The target is the sulfurtransferase complex subunit TusB from Gammaproteobacteria.

Target sequence: MMILHLINQSPFQNDNLNTCLRFIESPDSLLLIENGVYGALQKNPCCDLLQSLSKTTQIYALQPDVLARGIHEKLLPYVKQISYTDFVALSVSHHAVQSWL

Starting nanobody, numbered sequentially along its chain: QVQLQESGGGSVQPGGSLTLSCAASGYDYRIYAIGWFRQAPGKENEGVAAIDTIEGETTYADSVKGRFTISRDNAKDTVYLRMNSLKPEDTAIYYCASLVKDRRRRRISQYWGQGTQVTVSS

In silico complex, binder last:
Amino acid sequence: MMILHLINQSPFQNDNLNTCLRFIESPDSLLLIENGVYGALQKNPCCDLLQSLSKTTQIYALQPDVLARGIHEKLLPYVKQISYTDFVALSVSHHAVQSWL
Amino acid sequence: QVQLQESGGGSVQPGGSLTLSCAASGYDYRIYAIGWFRQAPGKENEGVAAIDTIEGETTYADSVKGRFTISRDNAKDTVYLRMNSLKPEDTAIYYCASLVKDRRRRRISQYWGQGTQVTVSS
Repeated sequence: MMILHLINQSPFQNDNLNTCLRFIESPDSLLLIENGVYGALQKNPCCDLLQSLSKTTQIYALQPDVLARGIHEKLLPYVKQISYTDFVALSVSHHAVQSWL
Repeated sequence: QVQLQESGGGSVQPGGSLTLSCAASGYDYRIYAIGWFRQAPGKENEGVAAIDTIEGETTYADSVKGRFTISRDNAKDTVYLRMNSLKPEDTAIYYCASLVKDRRRRRISQYWGQGTQVTVSS
């Protein structure tokens, strides 16, 4: 079962991303949206877990949210930025979407 | 909750045209994008076309480029798929799908319509 995990809150503000990273399993994917895109910064509270996970899990960030926050040049190199239409296609390719609130 | 409802399916001869509609309904929601997907008998779902709700950016599968057009009516939360030059290979159940933020529940959820049948045959 493939799950698309959504994180919409900053890892600088709560532990949602950290908790998600401990439960996420291959072949799941991670998508960072809204303030969750701060989890894609080169320096963030979860960077070691993200580095380890990136070897087996696809990690995405919603590009409009990245651009709105001015951080597009400061992202971890293995995070793939995606459009709104990619977002829909990604959700459809997974069996379920799990929002971490 | 948000609901997606497809309409406009039917039977046509090869070379014919149909327009599908996908209407979103509900209160206090935000749609990021709406995509059309189809499933032919014995095949997996395939993406057909999608449109973004912010800038109106569109994407199409190679198999439908130049024949299908996706558009959005911002005032009605409705997306249209205009299908021209239909071929027997376009026969499928067509679904619309989206990711939607329900502002009351503060949750982002995947929504699918019920599907609408398109049949292209002599």

All structures and changes in binding described here are computed predictions, not measurements.

## R103L+Q110L

What happens when the binder's CDR3 takes two leucines, R103L+Q110L?

The pair is predicted to stabilize the complex, and the variant becomes the template. Binder position 103 makes no lasting contact either way. Q110 only grazes target S91 and V97, whereas L110 packs against target S91 and V92. This nonpolar contact is a plausible cause, though neither substitution is tested alone.

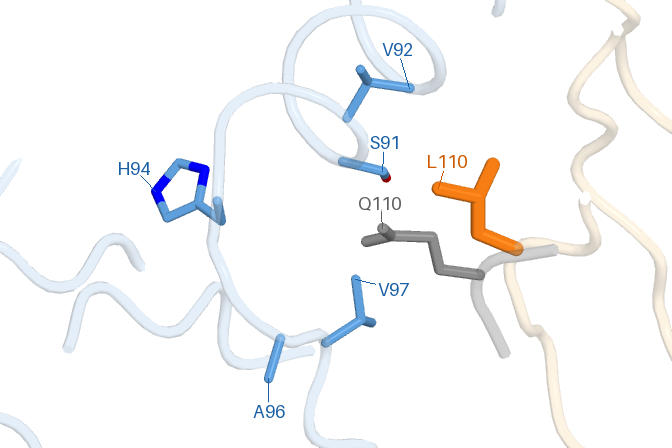
Q110L near target S91, V92 and V97, with the old side chain gray, the new one orange and target residues blue. The close-ups each come from a single predicted structure, whose polar contacts are dashed; the text goes by what most predictions agree on, which may be fewer bonds.

## K101H

Can histidine stand in for a CDR3 lysine in K101H?

Affinity is expected to fall. The binder's K101 forms a salt bridge with target E34, which H101 hardly reaches. Histidine is shorter and mostly uncharged, so it is probably a poor partner for that carboxylate.

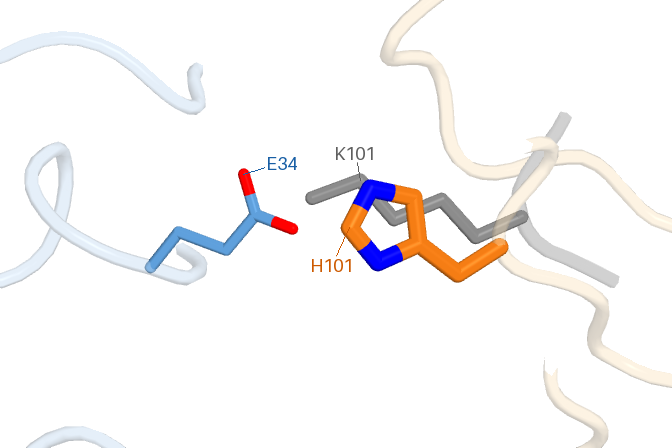
K101H beside target E34.

## D52N

What does removing a CDR2 charge with D52N do?

This variant is inferior by the score. Both side chains rest against target Y84, and binder T59 even gains a hydrogen bond to target T85. The contacts do not explain the loss.

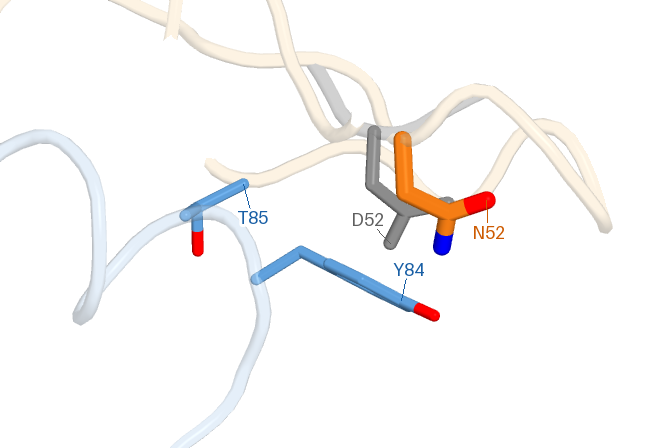
D52N near target Y84 and T85.

## I54W+L110S

How does I54W in CDR2 fare together with L110S in CDR3?

The pair is predicted to destabilize the complex severely, leaving no reliable binding pose. In the template, I54 lies against target Y84, and L110 against target S91 and V92. Tryptophan may crowd the first site, serine may leave the second underfilled, or both.

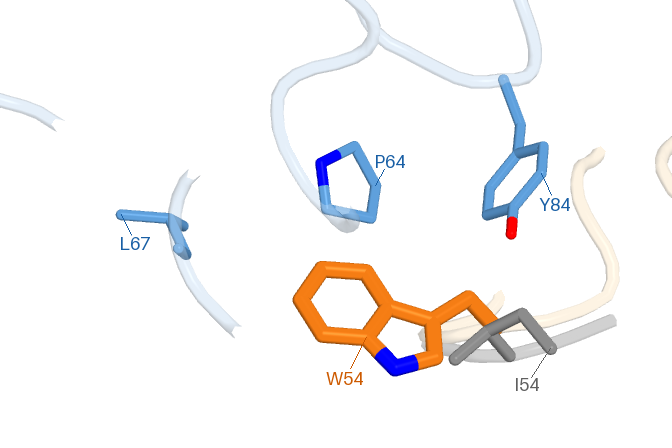
I54W near target P64, L67 and Y84.

## I51Y+E57S

What follows from I51Y+E57S, both in CDR2?

The combination is expected to reduce affinity. I51 brushes target T85, and E57 brushes target S83 and T85, but neither replacement keeps a steady contact. Such light contacts say little about the cause, and tyrosine's bulk could also disturb the binder itself.

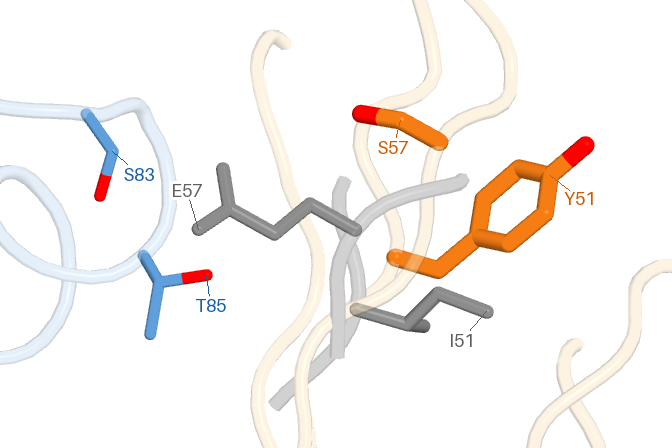
I51Y+E57S near target S83 and T85.

## A50L+L99Y

What is the effect of enlarging a CDR2 and a CDR3 residue with A50L+L99Y?

The variant is far inferior by the score and cannot be placed on the target with confidence. The template's A50 sits against target T85, and its L99 against target F87 and V88. Either larger side chain may be too big for its place along this helix.

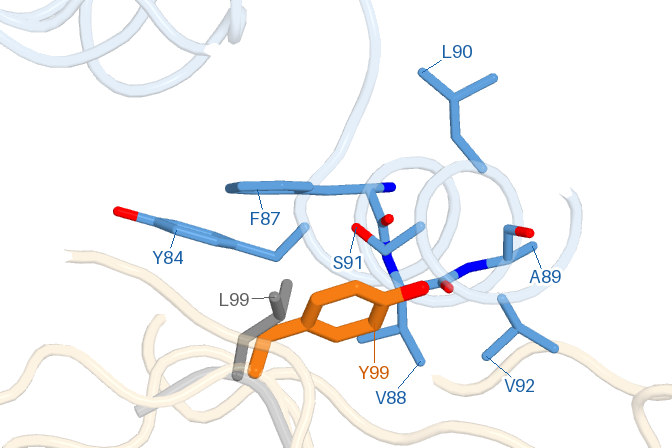
L99Y, laid onto the template's pose, near target F87, V88 and S91.

## E57T+K101R

How does the binder respond to E57T in CDR2 plus K101R in CDR3?

Together they are predicted to destabilize the complex. Yet R101 keeps the salt bridge to target E34, and T57 replaces a glancing contact with a backbone hydrogen bond to target T85. The contacts offer no explanation, but keeping the charge pair evidently does not guarantee an equal result.

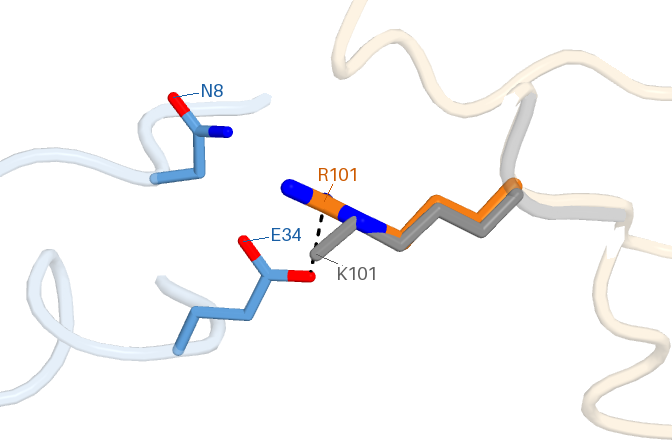
K101R near target N8 and E34.

## A33R+E57S

What comes of combining A33R in CDR1 with E57S in CDR2?

A large drop in affinity is expected, and no dependable pose emerges. The binder's A33 nestles against target Y84, where a long, charged arginine may not fit. E57S appeared earlier in a milder loss, which casts suspicion on arginine without isolating it.

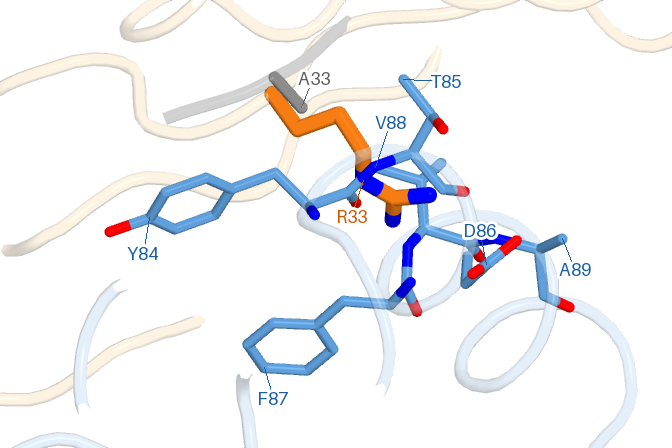
A33R, laid onto the template's pose, near target Y84, T85 and V88.

## I108L

Does swapping isomers in CDR3, with I108L, matter?

It does: leucine is inferior by the score. I108 packs against target I33 and F87 and makes a backbone hydrogen bond to target S99. L108 keeps the I33 contact, loses F87 and moves its backbone bond to target E34, while binder D52 loses contact with target Y84. Different branching seems to shift how the loop sits.

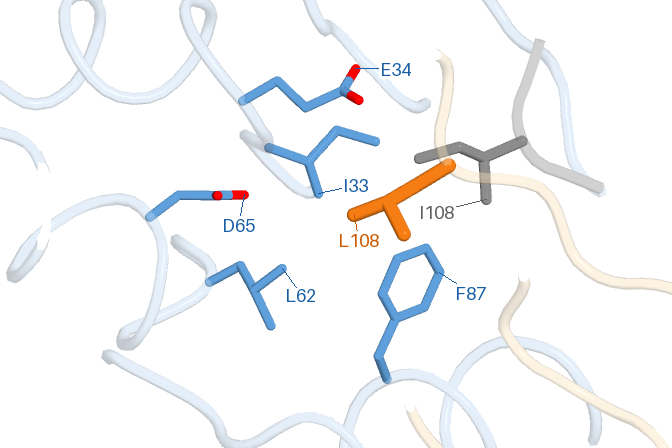
I108L near target I33, E34 and F87.

## A97M+L99F

Where does A97M+L99F, in CDR3, leave the complex?

Strong destabilization is predicted, with no trustworthy pose. In the template, A97 skims target V88 and V92, and L99 packs against target F87 and V88. Both variants with an aromatic ring at binder position 99 fare very poorly, suggesting limited room, although each also enlarges an alanine.

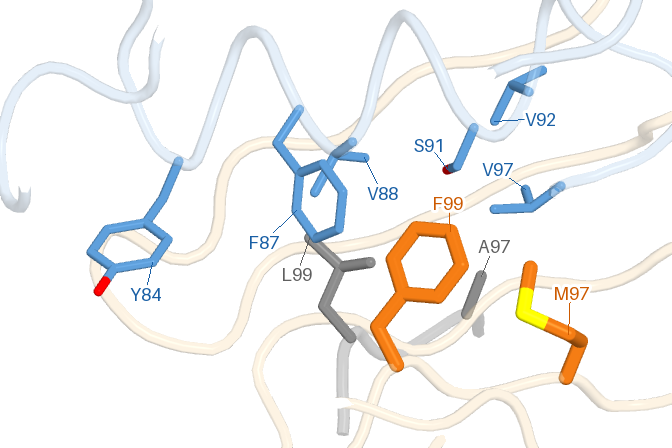
A97M+L99F near target F87, V88 and V92.

## Y32T+K101P

What results from Y32T in CDR1 alongside K101P in CDR3?

The pair is expected to reduce affinity sharply, and the pose becomes uncertain. The template's Y32 lies against target Y84 and hydrogen-bonds to target E34, the salt-bridge partner of binder K101. Both links to E34 are presumably lost, and proline may also distort CDR3.

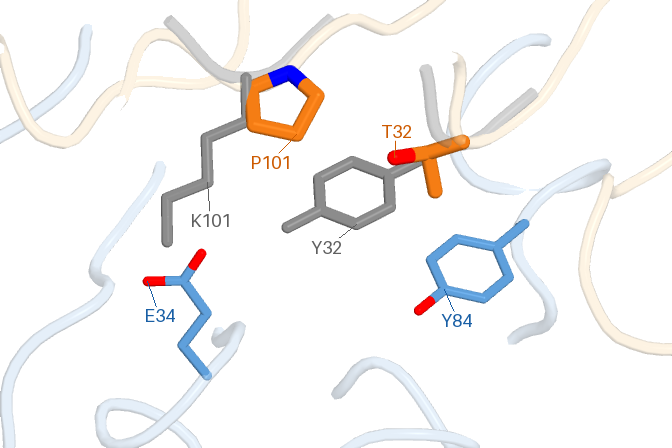
Y32T+K101P near target E34 and Y84.

## Y32V

What does Y32V do on its own in CDR1?

Predicted stability is essentially unchanged, and the template is kept. Valine cannot hydrogen-bond to target E34 as tyrosine does, but it still packs against target Y84. That hydrogen bond therefore looks dispensable.

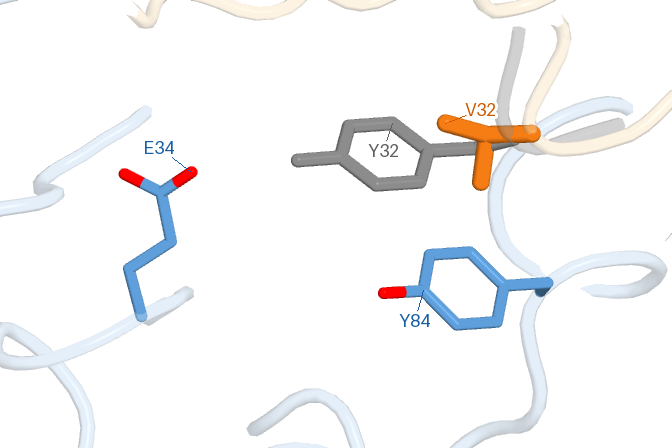
Y32V near target E34 and Y84.

## R105S+I108Y

How does R105S+I108Y, in CDR3, compare with the template?

It is expected to enhance affinity greatly and becomes the new template. Y108 retains isoleucine's contacts with target I33, F87 and S99, while adding packing against target L6 and a hydrogen bond to target E34. S105 just reaches target L101, where R105 had no steady contact. Binder A33 also gains target T85, and binder L99 loses target V88.

Tyrosine's ring and hydroxyl seem well matched to a nonpolar patch bordered by an acid, though serine's share is not separated.

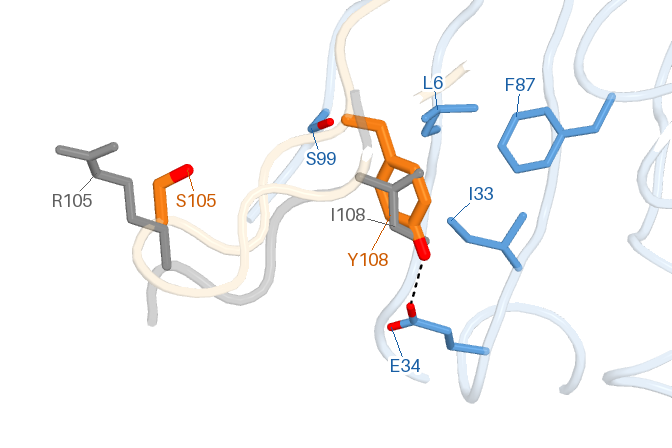
R105S+I108Y with target L6, I33, E34, F87 and S99.

## Y32I

In this template, what does Y32I change in CDR1?

The two are about level by the score, so tyrosine stays. Y32 now only packs against target Y84, and isoleucine does likewise. Elsewhere, gains and losses may offset one another, as when binder A33 trades target Y84 and T85 for V88.

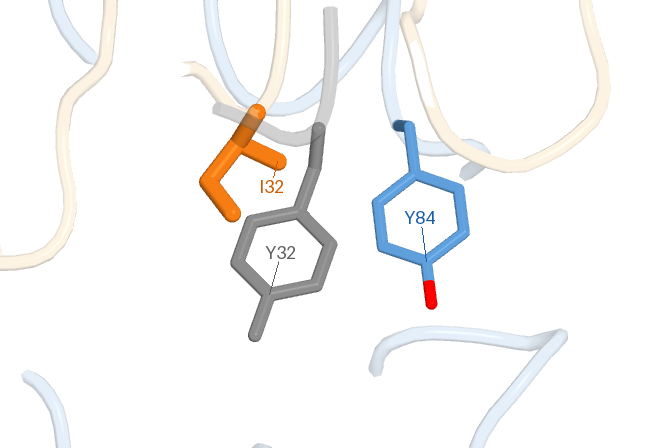
Y32I beside target Y84.

## S98L

What is the effect of S98L near the base of CDR3?

Leucine is predicted to destabilize the complex. S98 lightly touches target V88, whereas L98 has no steady contact. Around it, binder A33 and L99 gain contact with target V88, while binder F37 loses it. The extra bulk may rearrange its neighbors without adding packing of its own.

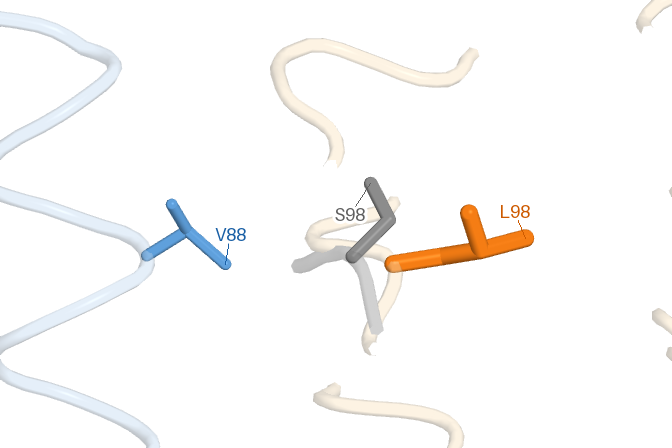
S98L near target V88.

## Y32K+I51L

How does Y32K in CDR1 combine with I51L in CDR2?

The result is far inferior by the score. K32 still packs against target Y84, and L51 still grazes target T85. In CDR3, however, K101 loses its salt bridge, R107 leaves target L101, and Y108 gives up target L6 for closer contact with target E34. A new positive charge might displace K101, but the paired substitutions leave this uncertain.

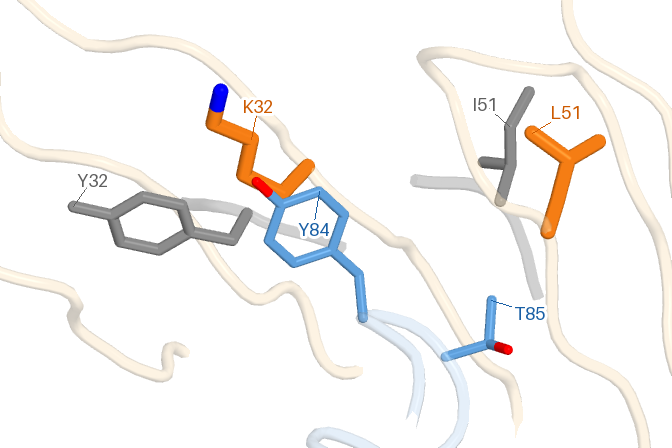
Y32K+I51L near target Y84 and T85.

## L99T

What happens with a smaller, polar residue in CDR3, as in L99T?

Threonine is predicted to stabilize the complex, and this variant becomes the template. T99 keeps leucine's packing against target F87 and adds a hydrogen bond to target S91, while binder R107 gains contact with target S99. A compact side chain with both a methyl and a hydroxyl appears to suit this partly polar site.

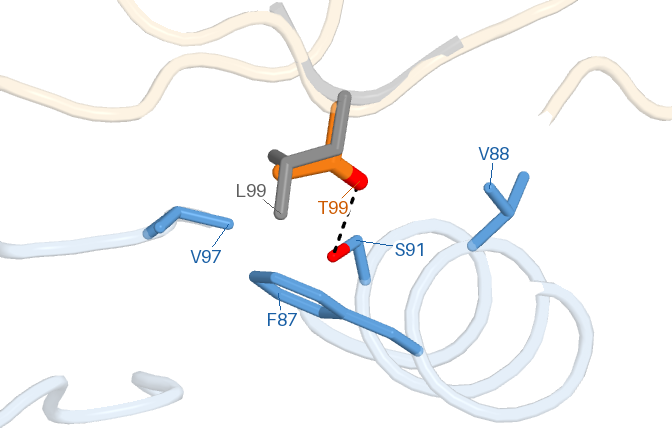
L99T near target F87, V88 and S91.

## S98N

What does S98N do at the neighboring CDR3 position?

Affinity is expected to drop steeply. Asparagine grazes target V88 just as serine does, and binder F37 gains contact with target A89, so the contacts do not account for the loss. Since leucine is also unfavorable here, the loop may need a small residue to hold its shape.

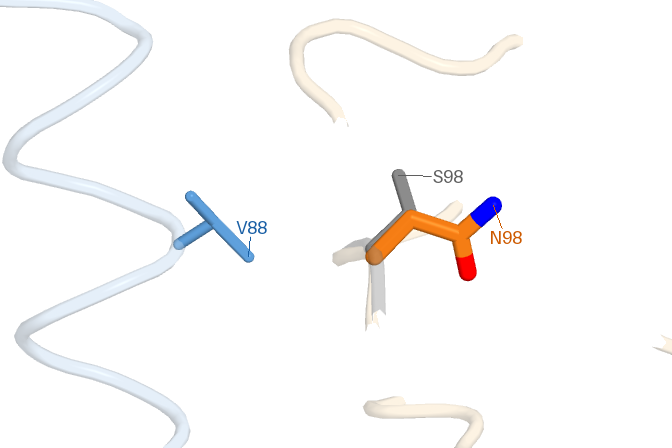
S98N near target V88.

## The resulting design

The best design carries L99T+R103L+R105S+I108Y+Q110L. It is far superior to the start by the score, and its interface is modelled with confidence.

Final sequence: QVQLQESGGGSVQPGGSLTLSCAASGYDYRIYAIGWFRQAPGKENEGVAAIDTIEGETTYADSVKGRFTISRDNAKDTVYLRMNSLKPEDTAIYYCASTVKDLRSRRYSLYWGQGTQVTVSS

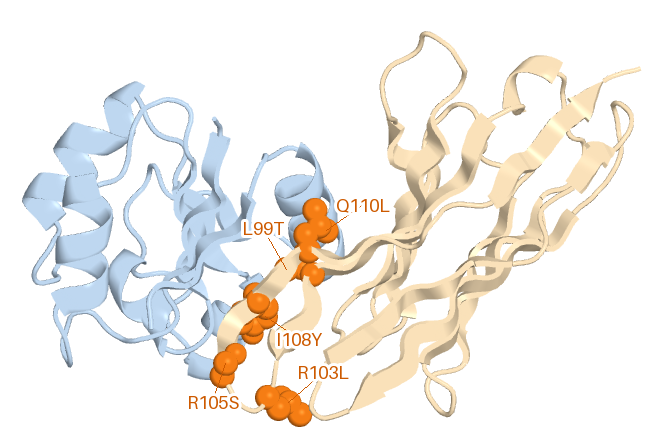
The whole final complex, with the target pale blue, the binder pale orange and side chains that differ from the start as orange spheres.

## What TusB asks of a binder

The predictions favor close packing along the target helix from Y84 to V92. Binder positions 32, 33, 52 and 54 gather around target Y84, with tyrosine, valine and isoleucine all serving at 32 and aspartate preferred to asparagine at 52. Small alanines at binder positions 33 and 50 meet target T85. Framework F37 and W112, joined by L110, supply nonpolar cover toward target V92.

Polar groups are favored where they have a partner: binder T99 for target S91, and binder K101 for target E34. Binder Y108 does both jobs, bonding to target E34 and S99 while covering target L6, I33 and F87.

The predictions argue against enlarging binder S98, putting histidine at 101 or using leucine at 108. With less certainty, because these substitutions come in pairs, they also discourage bulk at binder positions 33, 50, 54, 97 and 99, lysine at 32, proline at 101 and serine at 110.